Client: A phenylalanine sits on a helix at this site, with a strand and an acidic loop nearby. What does the starting minibinder make of that surface? The target is a GNAT family acetyltransferase from unclassified Oscillospiraceae, possibly just one domain of it.

Target sequence: MRLVGFVSFLQEPLNEFFAKVRPESGRVFDPEGKHKDLTDIANNFRHFWVMMDDDQEIIGTIAIQDLKFDERYKEVLHRNCGEIKCYYLLKEYHGQGYGKEMMRFAIDQARSFGYNWLYLDSISTKSEAAIAIYKQFGFEEISRYNDNESADVFMRMKL

Starting binder, 68 residues: MKAEEMSDEQFLLFVDFMRKVLKYYEKKYGKEKGKKYFKRIIRLDTKEELKEALRKEGFPEWLIKELN

Co-folded model of the target and the binder:
């Protein structure tokens, strides 16, 4: 089991991974519309990691993006912040510590990048296991900080 | 050489090579059987064992030579 940075030849297997993992949580995968950015990781994500099993299959992902300050949400947003994106794990690998391993790695990377805070949003009815992980790492619930209307849970942690 | 002993760069080059091998198995045997046969050879312990197994399967030598 290894966690490695994205390289371009992983794009094709990542497309197949997203088509599998998003429906597992009741999400839609729309690679020609809403999720077009996922079909071109190299140009749309600055920090993207892939977890691969011993058979070299992709089992999970996690990414960090810059979170731009938005004055509309100034009551909860700090400056110089990161945002967790694309935190996915195949359902058959749930409950074995891999999700926690990816999150721990991402938090360590976010600290090394010099972010002051790390944010995320989620969907409470589709991400119960992930939200439990977030709380274990010290994420706290906050009010909305972005325009993602699909999300109903918003969290942050101090780095 | 074991996977846990590779640098990230060596590991990713090996992953890229093995993806080409998987595609060859899938073309030859179909997706389900090809993946089953691929999983058998991915567990071989040495590069020499892997090269020999690929030669016995009729893989082209130009592909086998990429395993370096």

Consultant: Every structure and outcome here is a computed prediction, with nothing measured experimentally. That residue is the target's Phe9, and the binder's first helix meets it with Leu12, Val15 and Asp16. The binder's opening loop and Asp8 engage target Arg2, while its second helix faces the target loop carrying Asp55, Gln56 and Glu57. Each variant is compared with the reference, meaning the best design so far.

Client: The first edit to the binder is D16E, in the first helix, where the aspartate rests against target Phe9. What happens?

Consultant: Predicted binding is much stronger, and this variant becomes the reference. The glutamate still lies against Phe9, and binder Arg19 now touches that ring too. The extra methylene may offer more nonpolar surface while holding the charge farther from the ring.

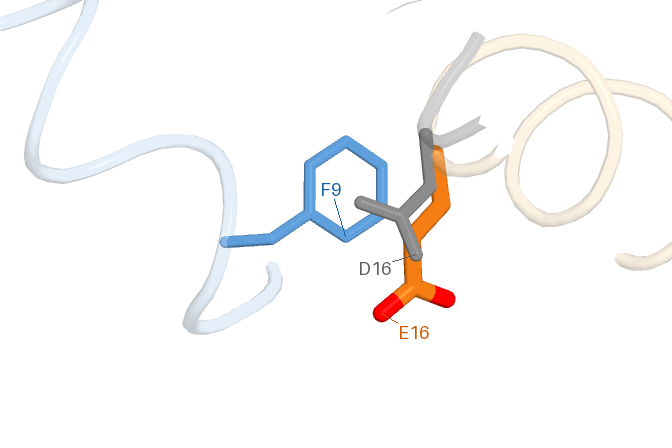
D16E beside target Phe9, with the old side chain in gray, the new one in orange and target residues in blue. The close-ups each come from a single predicted structure, whose polar contacts are dashed; the discussion ignores those that don't recur across predictions.

Client: D8E makes the same swap earlier in that helix, where Asp8 forms a salt bridge with target Arg2. How does it fare?

Consultant: It is predicted to bind far worse, so Asp8 stays. The binder can no longer be placed reliably on the target. Since the charge is unchanged, this position probably depends on the shorter reach of aspartate.

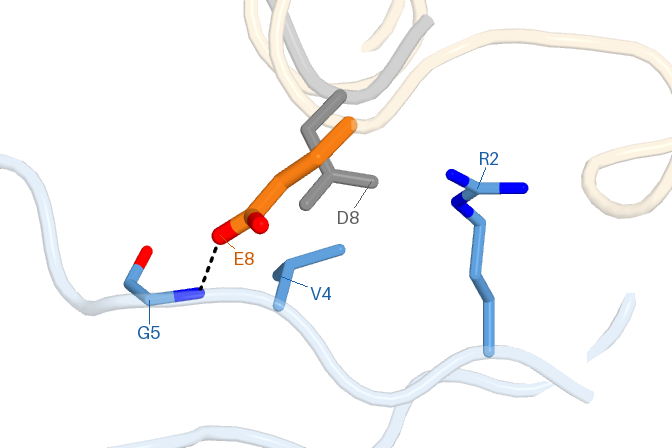
D8E with target Arg2, Val4 and Gly5.

Client: What about S7T with I42L? In the binder's opening loop, Ser7 has a backbone hydrogen bond to target Arg2. In its second helix, Ile42 sits against target Asp55 and Gln56.

Consultant: Predicted affinity is higher, and both edits are carried forward. The new residues keep those contacts, and binder Lys39 gains a salt bridge to Asp55. Leucine may seat the helix better against the target loop, but neither edit can be credited separately.

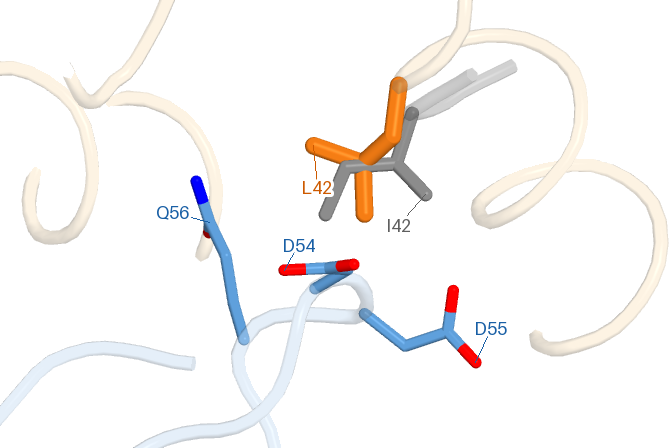
I42L with target Asp54, Asp55 and Gln56.

Client: K35P and L42T both fall in the second helix. Lys35 pairs with target Glu57, and Leu42 leans on target Asp55 and Gln56. What is the result?

Consultant: The pair is far inferior by the score and is dropped. Pro35 has no lasting target contact, while Thr42 hydrogen-bonds to Asp55. Target Gln56 loses its contact with binder Met18 and picks up Phe11 and Phe14. Proline can disrupt a helix and threonine offers less nonpolar surface, so either could be responsible.

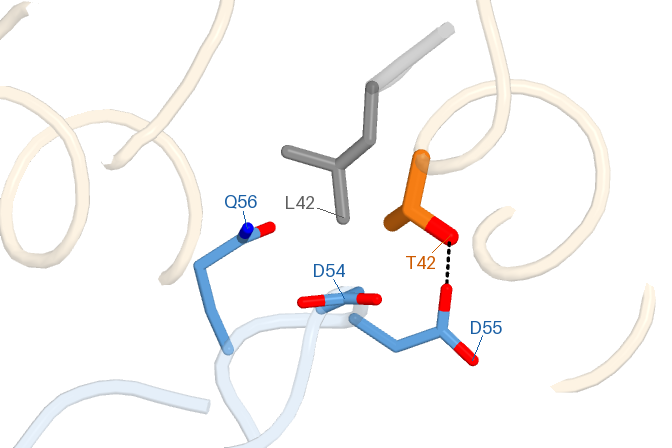
L42T with target Asp54, Asp55 and Gln56.

Client: In the first helix, Phe11 lies over target Arg2 and Val4. What does F11L do?

Consultant: It is predicted to diminish binding sharply, and the reference stands. No dependable bound arrangement emerges. Leucine is hydrophobic too, but it probably cannot cover this strand as a broad, flat ring does.

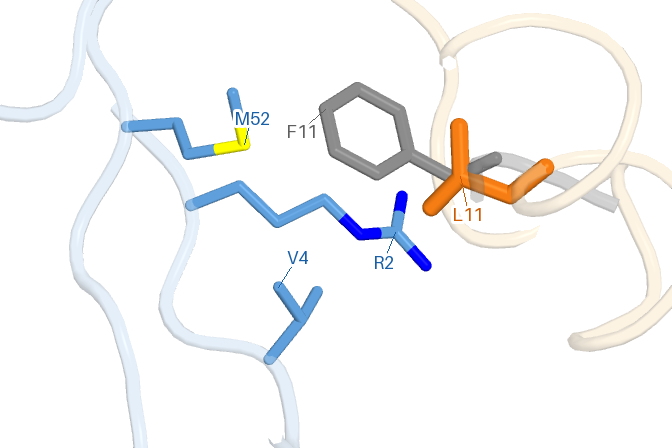
F11L laid onto the reference pose, with target Arg2, Val4 and Met52.

Client: T7S comes with E32K. Thr7 bonds through its backbone to target Arg2, and Glu32, in the second helix, has no regular partner on the target. How do they compare?

Consultant: Predicted binding is about the same, so neither is adopted. Ser7 keeps the hydrogen bond, and Lys32 finds no partner either. That seems reasonable, since serine and threonine offer the same backbone and the charge reversal lies outside the contacts.

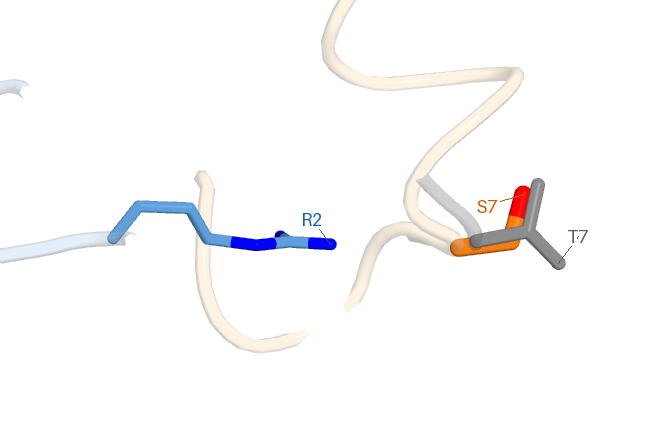
T7S with target Arg2.

Client: And Y25M? Tyr25 is in the first helix and makes no persistent contact with the target.

Consultant: Predicted affinity is essentially unchanged, and Tyr25 is retained. Methionine also stays out of the interface, which probably explains the indifference.

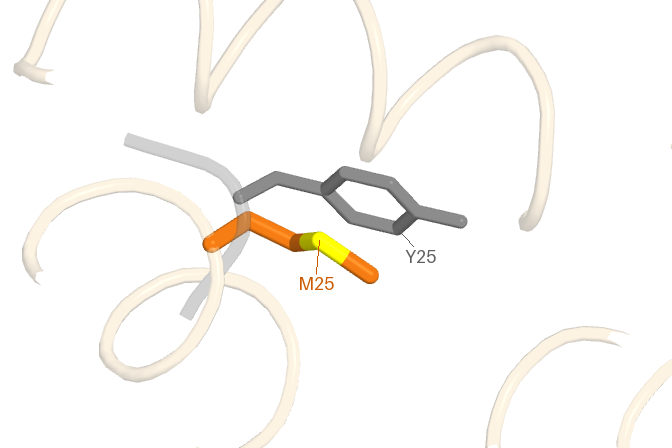
Y25M, with no target residue close enough to be drawn.

Client: R19M changes a first-helix arginine that touches target Phe9 and Pro13 and forms a salt bridge with target Glu12. What follows?

Consultant: The variant is predicted to bind worse, so Arg19 stays. Methionine preserves the contacts with Phe9 and Pro13 but cannot pair with the glutamate. It seems to replace only the hydrocarbon part of arginine's contribution.

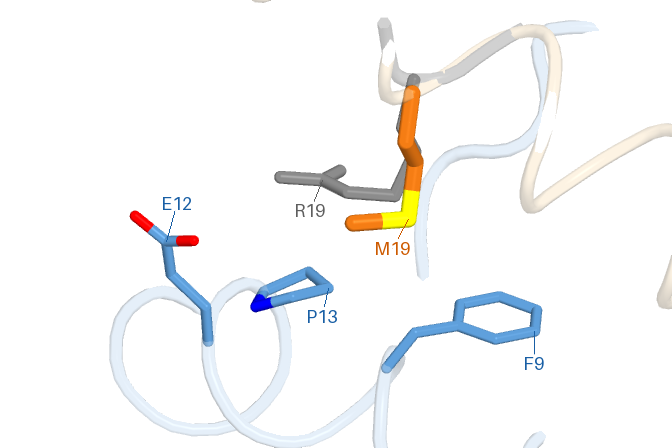
R19M with target Phe9, Glu12 and Pro13.

Client: Phe38, in the second helix, only grazes target Asp55 and Gln56. How does F38V turn out?

Consultant: It is superior by the score and becomes the reference. Val38 has no sustained target contact, and the salt bridge from binder Lys35 to target Glu57 disappears. The contacts do not explain this gain.

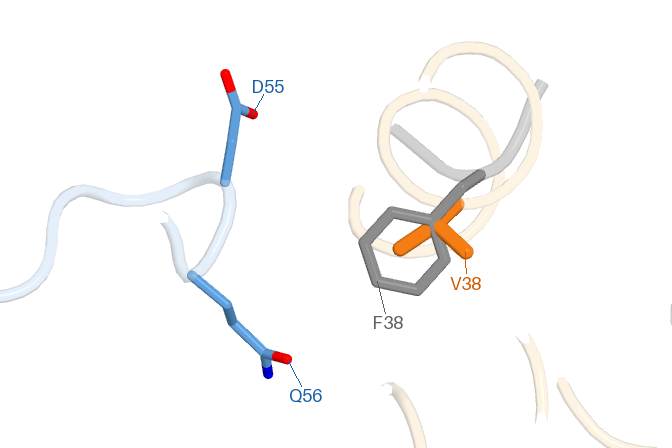
F38V with target Asp55 and Gln56.

Client: R19Y puts a ring where the arginine meets target Phe9, Pro13 and Glu12. What is the prediction?

Consultant: Predicted binding is weaker, and the edit is set aside. Tyrosine contacts target Phe9, Leu10 and Pro13 and hydrogen-bonds to the backbone of target Gln56. These additions apparently fail to make up for the missing charge pair with Glu12.

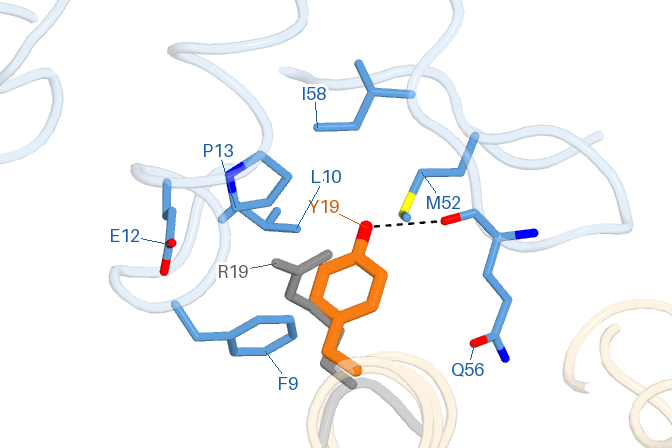
R19Y with target residues including Phe9, Leu10, Glu12, Pro13 and Gln56.

Client: In the opening loop, Ala3 makes a backbone hydrogen bond to target Arg2. What comes of A3Q?

Consultant: It is predicted to boost binding, and Gln3 joins the reference. It keeps the bond to Arg2 and adds hydrogen bonds to target Gln56 and the backbone of target Asp54, although binder Thr7 loses its bond to Arg2. The long amide side chain plausibly helps by tying this end of the binder to the target loop as well as the strand.

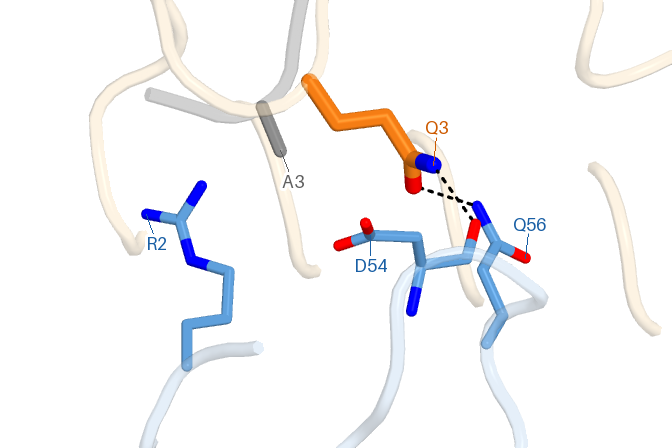
A3Q with target Arg2, Asp54 and Gln56.

Client: R19V places a branched side chain where arginine contacts target Phe9, Pro13 and Glu12. Where does that land?

Consultant: Predicted affinity is far lower, leaving the reference as it is. The complex has no trustworthy geometry. Valine lacks the charge and probably the reach to the nonpolar patch that methionine and tyrosine still cover. It also tends to suit helices poorly.

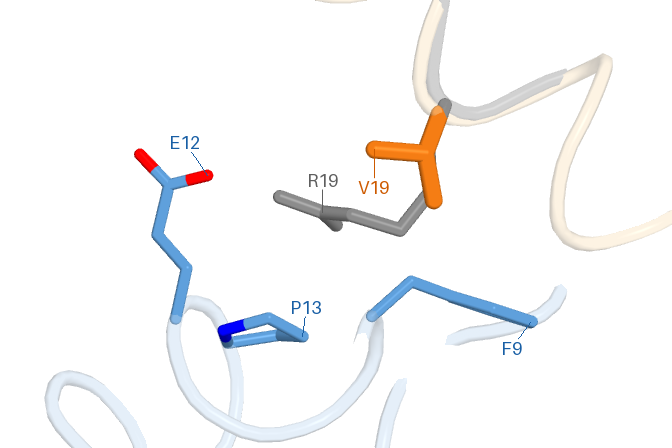
R19V laid onto the reference pose, with target Phe9, Glu12 and Pro13.

Client: Met18, in the first helix, rests on target Gln56. What about M18Y?

Consultant: It is predicted to bind much worse and is not kept. Tyr18 still touches Gln56, but binder Leu42 loses target Asp55 and Gln56, and a salt bridge the reference has between binder Lys31 and target Glu16 breaks. Binder Thr7, Phe14 and Lys35 gain contacts with target Arg2, Gln56 and Glu57, respectively. The rigid ring may shift the helices where flexible methionine fits easily.

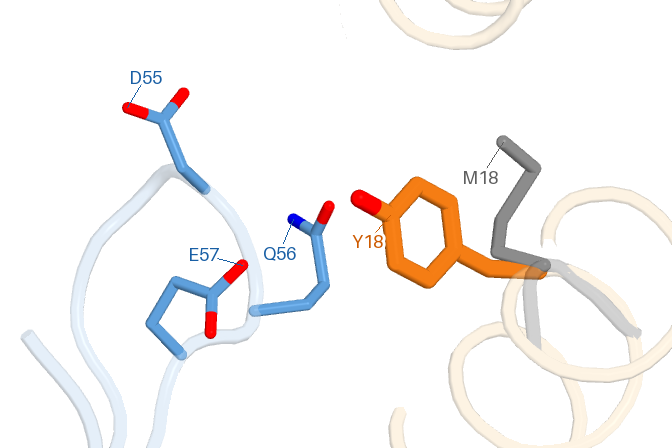
M18Y with target Asp55, Gln56 and Glu57.

Client: F14I and K39L alter the first and second helices together. Phe14 just brushes target Gln56, and Lys39 lies against target Asp55. How do they do?

Consultant: Together they are far inferior by the score, and both are discarded. The binder's placement becomes uncertain. Losing the ring could disturb the binder's own core, and leucine could be a poor neighbor for the aspartate, but the effects cannot be separated.

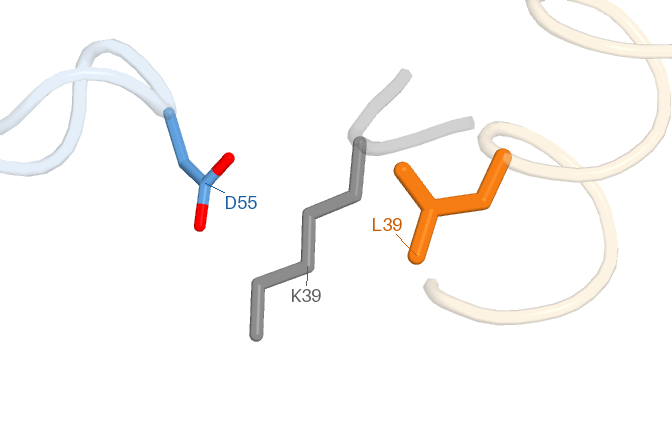
K39L laid onto the reference pose, with target Asp55.

Client: F11L comes up again, on a reference where Phe11 contacts target Met52 as well as Arg2 and Val4. What happens in this setting?

Consultant: Predicted binding is again much weaker, so Phe11 remains. As before, there is no credible docked structure. The same result in two backgrounds strengthens the inference that this patch needs the ring's size and shape.

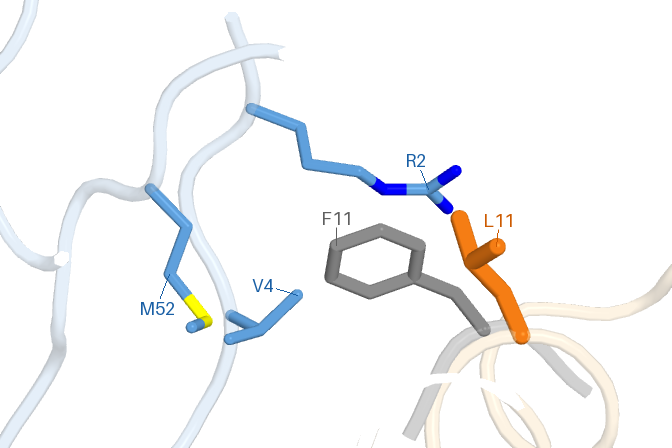
F11L laid onto the current reference pose, with target Arg2, Val4 and Met52.

Client: R19S gives a small polar residue to the position facing target Phe9, Pro13 and Glu12. What is its effect?

Consultant: It is predicted to diminish binding greatly, and arginine is kept. No bound position is well defined. Serine resembles valine in being short and uncharged, which suggests that both length and charge matter here.

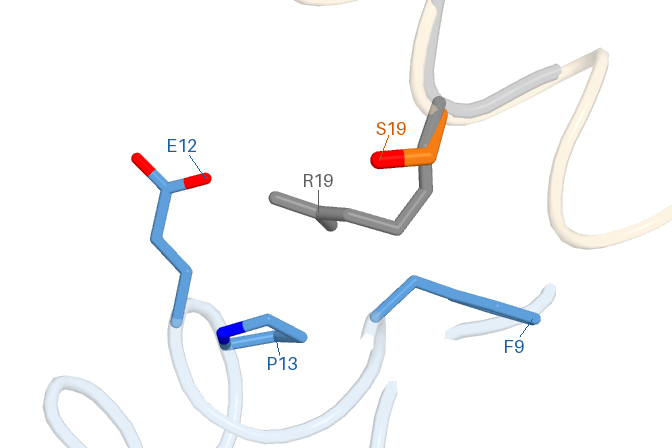
R19S laid onto the reference pose, with target Phe9, Glu12 and Pro13.

Client: Leu12, in the first helix, nestles among target Val4, Val7 and Phe9. How does L12E compare?

Consultant: Its predicted affinity is much lower, and the reference holds. The binder finds no convincing seat. A carboxylate among those nonpolar side chains would likely give up water without gaining a partner.

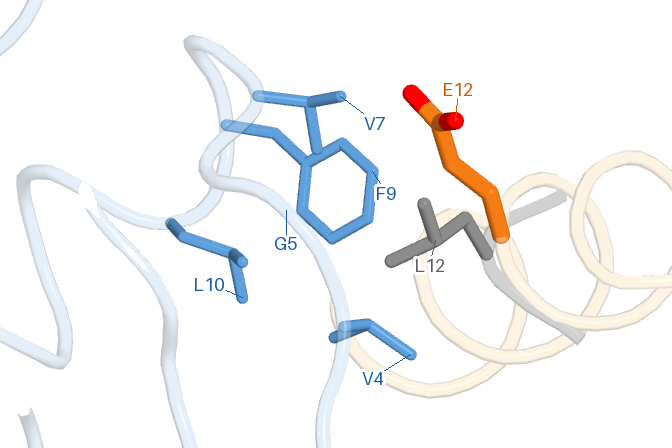
L12E laid onto the reference pose, with target Val4, Gly5, Val7, Phe9 and Leu10.

Client: L42N replaces the second-helix leucine lying against target Asp55 and Gln56. What does an amide do there?

Consultant: The variant is inferior by the score, so Leu42 stays. Asparagine hydrogen-bonds to both residues, and binder Thr7 regains its bond to target Arg2. However, the salt bridges from binder Arg19 to target Glu12 and from binder Lys31 to target Glu16 are lost. Nonpolar packing here may position the whole binder better than hydrogen bonds do.

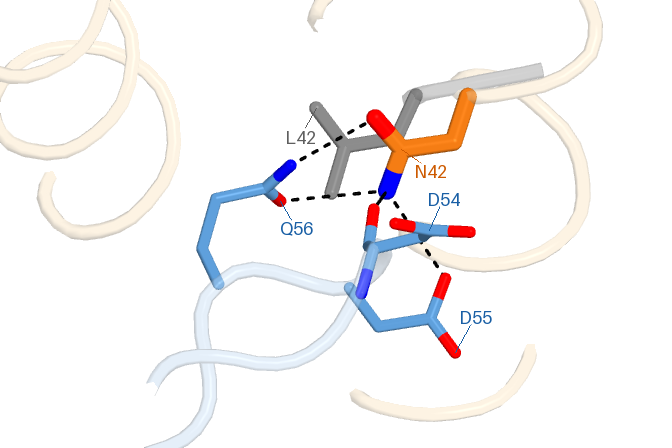
L42N with target Asp54, Asp55 and Gln56.

Client: And L12F, which puts an aromatic ring where leucine meets target Val4, Val7 and Phe9?

Consultant: It is predicted to bind far worse and is not adopted. The prediction settles on no reliable complex. Phenylalanine is suitably nonpolar, so its bulk or shape is the likely problem.

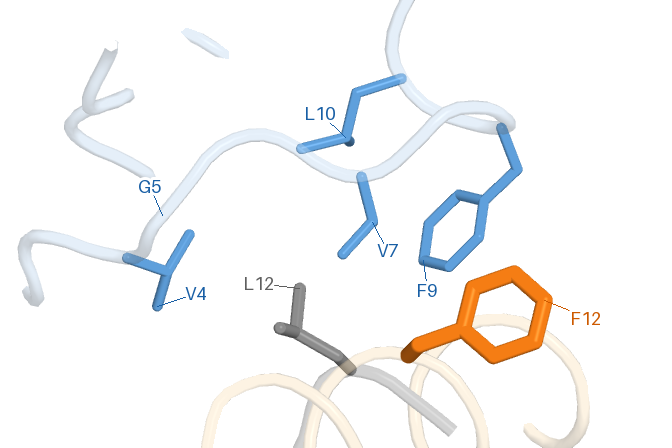
L12F laid onto the reference pose, with target Val4, Gly5, Val7, Phe9 and Leu10.

Client: Which design is best overall?

Consultant: It is the reference carrying A3Q, S7T, D16E, F38V and I42L. Its predicted binding is far stronger than the starting design's, and its interface is modelled with confidence.

Final sequence: MKQEEMTDEQFLLFVEFMRKVLKYYEKKYGKEKGKKYVKRILRLDTKEELKEALRKEGFPEWLIKELN

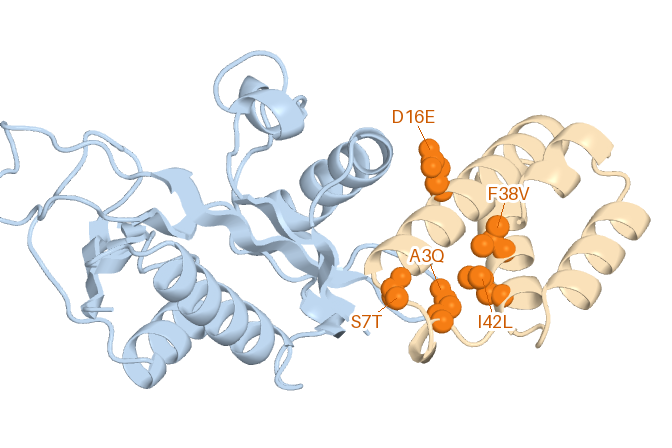
The final complex, with the target in pale blue, the binder in pale orange and side chains that differ from the start as orange spheres.

Client: So what does this target want from a binder?

Consultant: The predictions favor a closely fitted nonpolar center: aromatic Phe11 over target Arg2, Val4 and Met52, and Leu12 among target Val4, Val7 and Phe9. Binder Val15, Glu16 and Arg19 also gather around Phe9, with arginine supplying both length and a positive charge for target Glu12. Binder Lys23 and Lys31 pair with target Glu12 and Glu16, though no edit tests them.

At target Arg2, the predictions favor the short acid Asp8, alongside backbone bonds from the binder's opening loop. At the target loop from Asp54 to Gln56, they favor hydrogen bonds from Gln3 and packing from Met18 and Leu42. They argue against a longer acid at binder position 8, leucine at 11, an acid or a ring at 12, tyrosine at 18, a small polar residue at 42, and uncharged residues at 19, especially short ones.